Mutating a nanobody against tRNA-specific adenosine deaminase

The target, tRNA-specific adenosine deaminase from Bacillota: MVEKYMKMALLEAKKAYCEDEIPVGCVIVHKNEIIACGYNEKESKNSAIRHAEIVAIEAACGKLGSWRLDDCDLYVTLEPCMMCLGAIIEARIKNVYFGTKNNSEQMYDKIRVKSFVNLIFVNSGSCSKILSDFFVNKRKK

The starting nanobody, numbered sequentially along its chain: QVQLQESGGGLVQAGGSLRLSCAVSGIDFSGIMVYWYRQAPGKQRELVAIIWTDGSTDYADSAKGRFTISRDNTKNTVYLQMDNLKPEDTAVYYCNAIYNKKEYWGQGTQVTVSS

In silico complex, binder last:
Amino acid sequence: MVEKYMKMALLEAKKAYCEDEIPVGCVIVHKNEIIACGYNEKESKNSAIRHAEIVAIEAACGKLGSWRLDDCDLYVTLEPCMMCLGAIIEARIKNVYFGTKNNSEQMYDKIRVKSFVNLIFVNSGSCSKILSDFFVNKRKK
Amino acid sequence: QVQLQESGGGLVQAGGSLRLSCAVSGIDFSGIMVYWYRQAPGKQRELVAIIWTDGSTDYADSAKGRFTISRDNTKNTVYLQMDNLKPEDTAVYYCNAIYNKKEYWGQGTQVTVSS
Repeated sequence: MVEKYMKMALLEAKKAYCEDEIPVGCVIVHKNEIIACGYNEKESKNSAIRHAEIVAIEAACGKLGSWRLDDCDLYVTLEPCMMCLGAIIEARIKNVYFGTKNNSEQMYDKIRVKSFVNLIFVNSGSCSKILSDFFVNKRKK
Repeated sequence: QVQLQESGGGLVQAGGSLRLSCAVSGIDFSGIMVYWYRQAPGKQRELVAIIWTDGSTDYADSAKGRFTISRDNTKNTVYLQMDNLKPEDTAVYYCNAIYNKKEYWGQGTQVTVSS
């Protein structure tokens, strides 16, 4: 089940990739059903905060008619940044599965964010591959 | 140069079978995910099947139980076996991949299922 949901998040990431957005995708699961999806829309929507997680959380809240998502799990292809972790905690999501580690977020390993949310690494070669492929030309610079 | 080239389409009676091929060149074939999409006249293109980098597969609900995606790494080819075809499966079928920050499409192959 975890692998299936991560693959669905990866399909969302592909949508971002094809729109020249950093390829991050997210799905939110409630009672074994995907109720919301999101992918990175920062450039396309001119919005600093429209990360995949934010898009998916807002859609899930709309679907359930509540700001609380405490019966939901979140699956995202890339480890959430500090902003998205904050949104996840505010939404009361307990379990977050991510497919690739985010090296730029390691400064937050020392704060107590993990006492509020269970961050579960699902090592996904496909999630890593889509990101490394997206940045291949930027590495050469 | 990256190329995706579909073949194997054609006209078939309902209940029949076809096998589509997507020959891939110019890419590290072992490191890509390959997608099959289809587009019926007047409709948006829709996903049919995926084969992931680890060889696992997923299908759209309309294809489950009838279609099988597979790959042959020695021939750099992805296949879509389509069984028990229905008139609703009539569409142009495209293979698709992403590689080095680009999206690639084949030219498409027409599948026509007569009742």

Every structure and binding effect here comes from computer prediction, not measurement.

1. The binder's Tyr35, in CDR1, rests against target Lys14. Is Y35E an improvement? No, it is predicted to be a big step backward, and the complex can't be modelled reliably. Glutamate could in principle pair with lysine, but the ring's broad surface probably matters more.

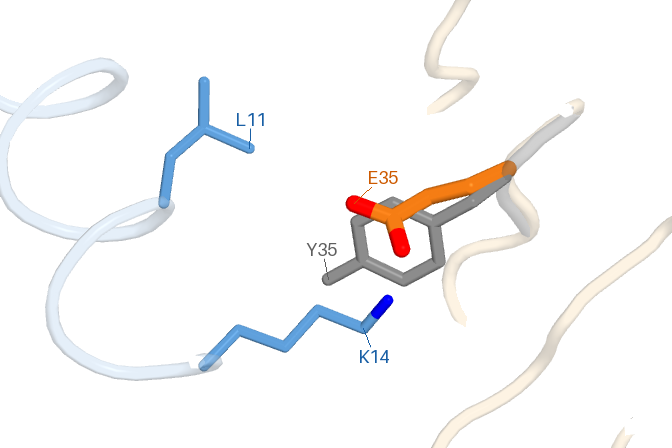
Y35E overlaid on the earlier pose near target Leu11 and Lys14, with the old side chain gray, the new one orange and the target blue. In every panel, a dashed line is a polar contact in that particular model; a bond that most other predictions lack is treated as absent in the text.

2. In CDR2, Ser56 hydrogen-bonds to target Lys7. Would S56D make a stronger or weaker binder? Weaker, by prediction. Asp56 forms a salt bridge with target Lys129, but the nanobody moves, separating its Ile50 and Trp52 from target Leu11 and Lys7, respectively. The new charge pair apparently doesn't cover the cost.

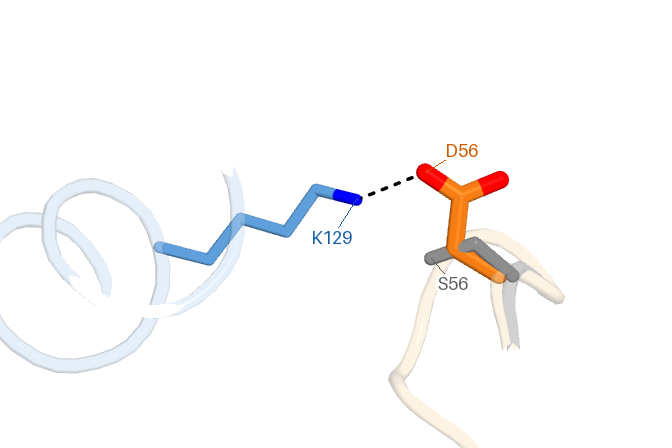
S56D near target Lys129, with the old binder overlaid on the new pose.

3. Would you expect Y35V, replacing the binder's ring beside target Lys14, to destabilise the complex? Yes, severely, in the prediction, with no dependable binding arrangement. Valine is hydrophobic but probably too short to fill the space.

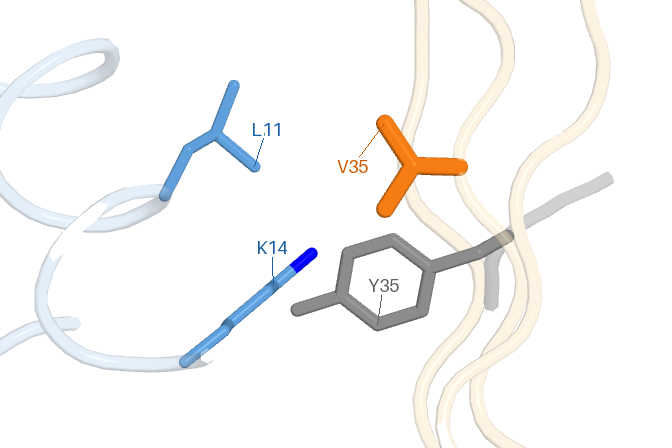
Y35V beside target Leu11 and Lys14.

4. Tyr59 in CDR2 has no consistent contact with the target. How does Y59Q alter recognition? Predicted recognition improves, and this variant becomes the working design. Gln59 makes no lasting contact either, though binder Thr53 nestles closer to target Ser126. The contacts don't really explain the gain.

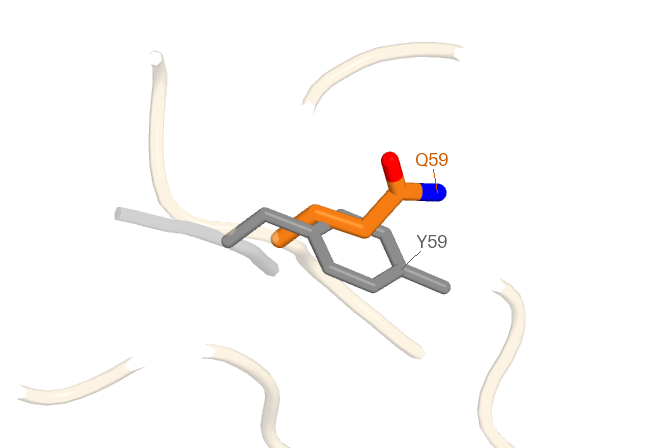
Y59Q, with no target residue close enough to draw.

5. Does Y35M, swapping the binder ring that meets target Lys14 for a flexible chain, improve on the working design? No, it is predicted to be far worse, with no trustworthy pose. Even a long hydrophobic side chain falls short, suggesting that the flat aromatic shape counts.

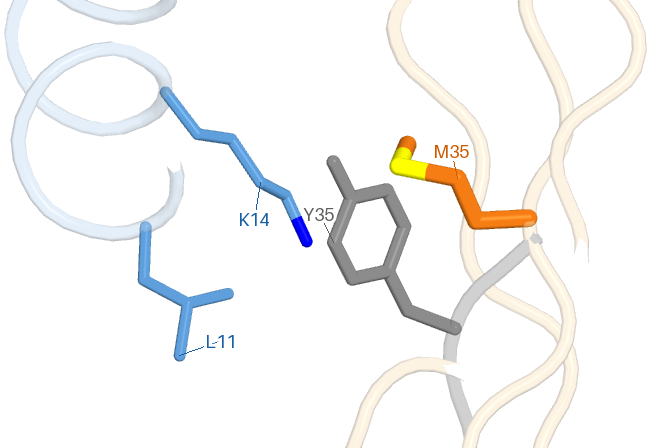
Y35M beside target Leu11 and Lys14.

6. Binder Tyr35 leans on target Lys14, while Thr53 in CDR2 hydrogen-bonds to target Ser126. Would Y35F+T53R bind more strongly or more weakly? More strongly, the prediction says, and both mutations are kept. The nanobody resettles, with Phe35 against target Leu11 and Lys14. Arg53 forms a salt bridge with target Asp133 and a hydrogen bond with Asn137, despite the like charge of nearby Lys140. Binder Trp52 leaves target Lys7 and Leu10 and hydrogen-bonds to Ser126. This round alone can't divide the credit.

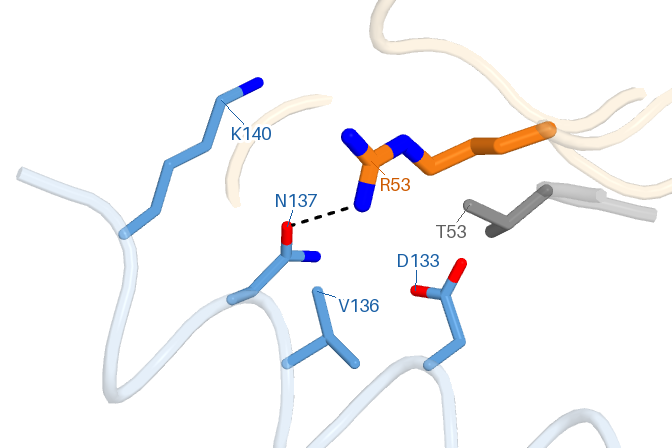
T53R near target Asp133, Asn137 and Lys140, with the old binder overlaid on the new pose.

7. Binder Arg53 now pairs with target Asp133, and Ser56 grazes target Lys129. Should R53M+S56R destabilise the complex? Yes, a large loss of stability is predicted. Met53 touches Asp133 but can't form a salt bridge, while Arg56 brings positive charge up to Lys129. Either change could be responsible.

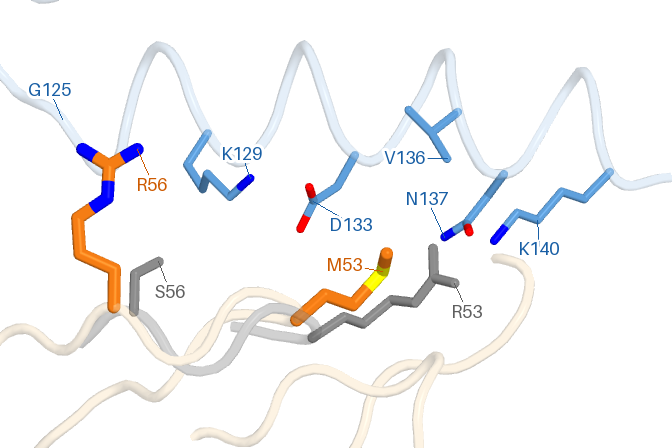
R53M+S56R near target Lys129, Asp133 and Asn137.

8. Met33 in CDR1 lies against target Tyr17, and Ile98 in CDR3 covers target Lys14, Tyr17 and Cys18. What does M33S+I98T do to recognition? It worsens sharply in the prediction, and no convincing complex emerges. Two smaller, polar side chains probably strip away the hydrophobic cover around Tyr17, though their effects can't be separated.

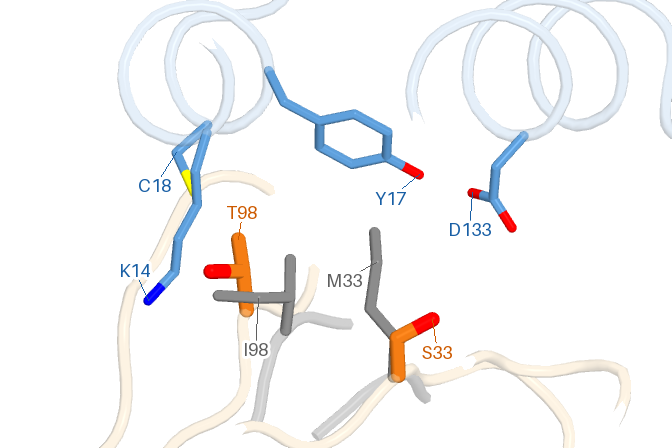
M33S+I98T overlaid on the earlier pose near target Lys14, Tyr17 and Cys18.

9. Binder Phe35 touches target Leu11 and Lys14, and Arg53 engages target Asp133 and Asn137. Is F35I+R53N an improvement? No, it is a major predicted setback, leaving the binding mode uncertain. The ring and the positive charge disappear together, and either loss might be enough.

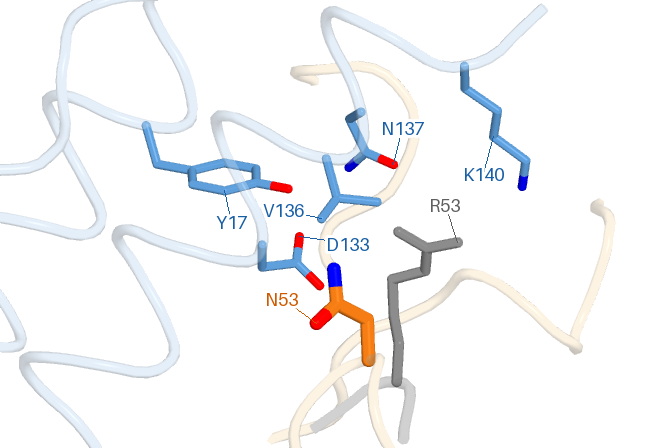
R53N overlaid on the earlier pose near target Asp133 and Asn137.

10. The backbone of binder Gln59 hydrogen-bonds to target Lys7, while Tyr99 in CDR3 has no regular partner. Is Q59Y+Y99G stronger or weaker? It is predicted to be stronger and becomes the working design. Restored Tyr59 keeps the backbone bond, and Gly99 just brushes target Tyr17. Nearby, the backbone of binder Asn100 gains a hydrogen bond to Tyr17, and Glu103 meets target Cys18. Glycine may let the loop settle better, but neither mutation is tested alone here.

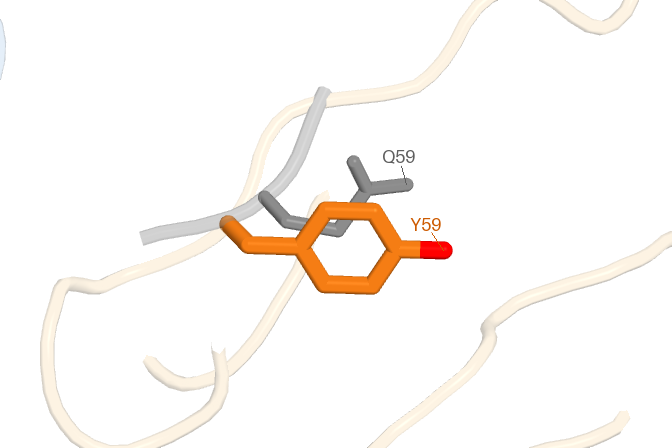
Q59Y, with no target residue within drawing range.

11. Binder Ile98 spans target Lys14, Tyr17 and Cys18, with Gly99 skimming Tyr17. Would I98V+G99V destabilise the complex? Yes, it is predicted to be less stable. Val98 keeps only Tyr17, Val99 finds no steady partner, and binder Asn100 loses its backbone bond. Shorter reach at 98, a stiffer loop at 99, or both could explain it.

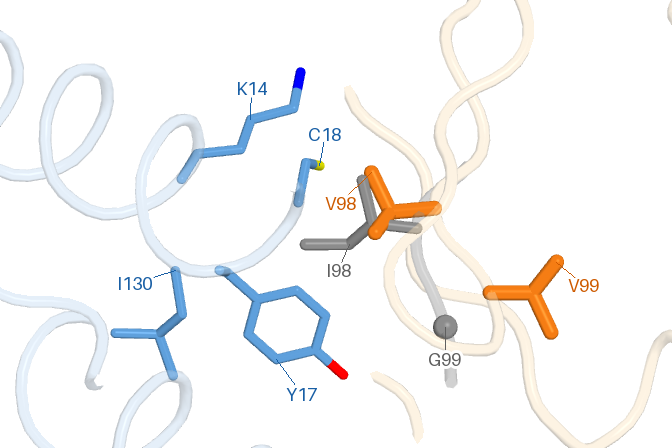
I98V+G99V near target Lys14, Tyr17 and Cys18.

12. Binder Tyr59 and Asn100 make backbone hydrogen bonds to target Lys7 and Tyr17, respectively. How does Y59Q+N100L change recognition? Predicted recognition gets much worse. Both bonds vanish, as does a salt bridge from binder Lys64 to target Glu3. Gln59 helped earlier, so suspicion falls on leucine reshaping the loop, although the surroundings have changed since then.

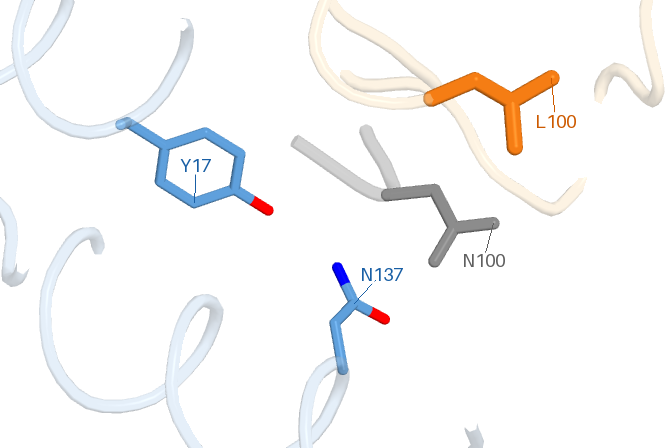
N100L near target Tyr17 and Asn137.

13. Binder Phe35 sits against target Lys14. Does restoring the hydroxyl with F35Y improve things? No, the prediction is far worse, and no reliable pose is found. Tyrosine served in the starting design, so the newer arrangement may lack room or a partner for its hydroxyl.

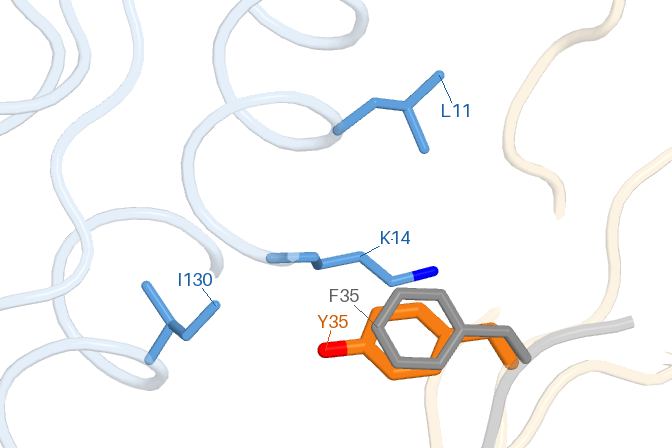
F35Y near target Leu11, Lys14 and Ile130.

14. Binder Arg53 forms a salt bridge with target Asp133, and Gly99 lightly touches target Tyr17. Would R53T+G99T strengthen or weaken binding? It is predicted to weaken it greatly. Thr53 still hydrogen-bonds to Asp133, and Thr99 grazes Tyr17 and Cys18, but binder Asp58 and Tyr59 both lose target Lys7. A neutral hydrogen bond may be a poor substitute for the charge pair, though Thr99 could share the blame.

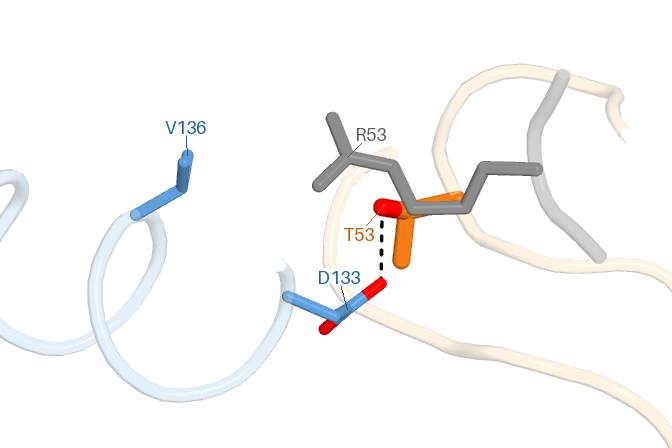
R53T near target Asp133 and Val136.

15. In CDR3, Gly99 borders target Tyr17, while Glu103 pairs with target Lys14 and touches Cys18. Would you expect G99I+E103M to destabilise the complex? Yes, badly, according to the prediction. Met103 lies along target Lys14, Lys15 and Cys18 without a complementary charge, and Ile99 makes no lasting contact. The nanobody slides, breaking binder Asp58's salt bridge to target Lys7. Lost charge and added bulk are both plausible causes.

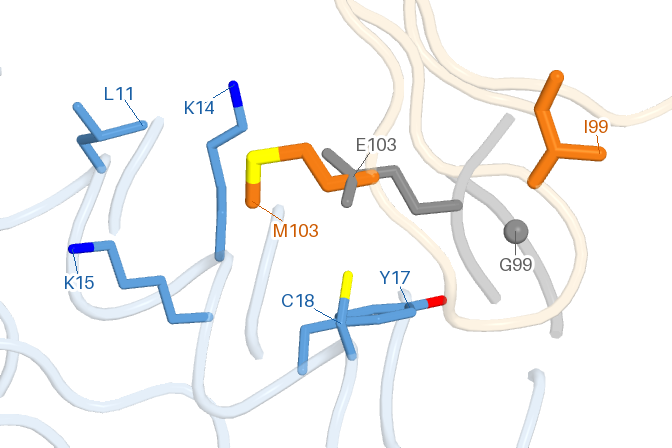
G99I+E103M near target Lys14, Lys15, Tyr17 and Cys18.

16. How does R53T alone, replacing the binder's salt-bridge partner for target Asp133, affect recognition? Predicted recognition falls steeply. The nanobody repositions, with Thr53 returning to target Ser126 and binder Met33 losing target Tyr17 and Asp133. This single change suggests that arginine's reach and charge hold the newer pose in place.

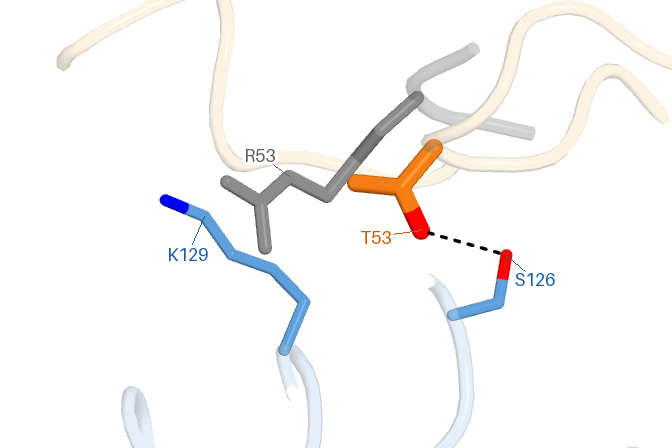
R53T near target Ser126 and Lys129, with the old binder overlaid on the new pose.

The best design comes from round 10. It differs from the start by Y35F+T53R+Y99G and is predicted to bind far better, with a confidently modelled interface.

Its sequence: QVQLQESGGGLVQAGGSLRLSCAVSGIDFSGIMVFWYRQAPGKQRELVAIIWRDGSTDYADSAKGRFTISRDNTKNTVYLQMDNLKPEDTAVYYCNAIGNKKEYWGQGTQVTVSS

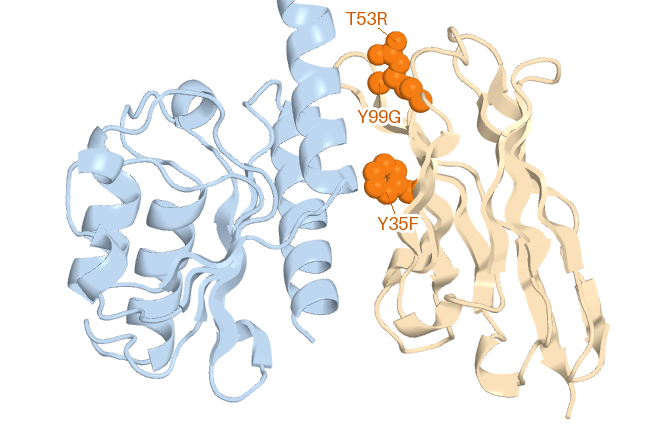
The final complex, with the target pale blue, the binder pale orange and the changed side chains as orange spheres.

What does this target want? The predictions favor phenylalanine at binder position 35, against target Lys14, and arginine at 53, reaching target Asp133. These have the clearest support, since reverting either alone is very costly. They also favor hydrophobic cover for target Tyr17 from Met33 and Ile98, alongside a CDR3 with Gly99, Asn100 and Glu103, although that evidence comes from paired mutations.

Around this core, binder Trp52 rests on target Ser126, Lys129 and Ile130. The target's lysines find acidic partners on the binder: Lys7 with Asp58, Lys14 with Glu103, and Lys129 with Asp54. Binder Lys64 and Lys101 complement target Glu3 and Asp20.

The predictions argue against non-aromatic residues at binder position 35, tyrosine there in the final pose, and neutral replacements for Arg53. More tentatively, they discourage smaller side chains at 33 and 98, branched ones at 99, and charges at 56, where even a new salt bridge brings no predicted benefit.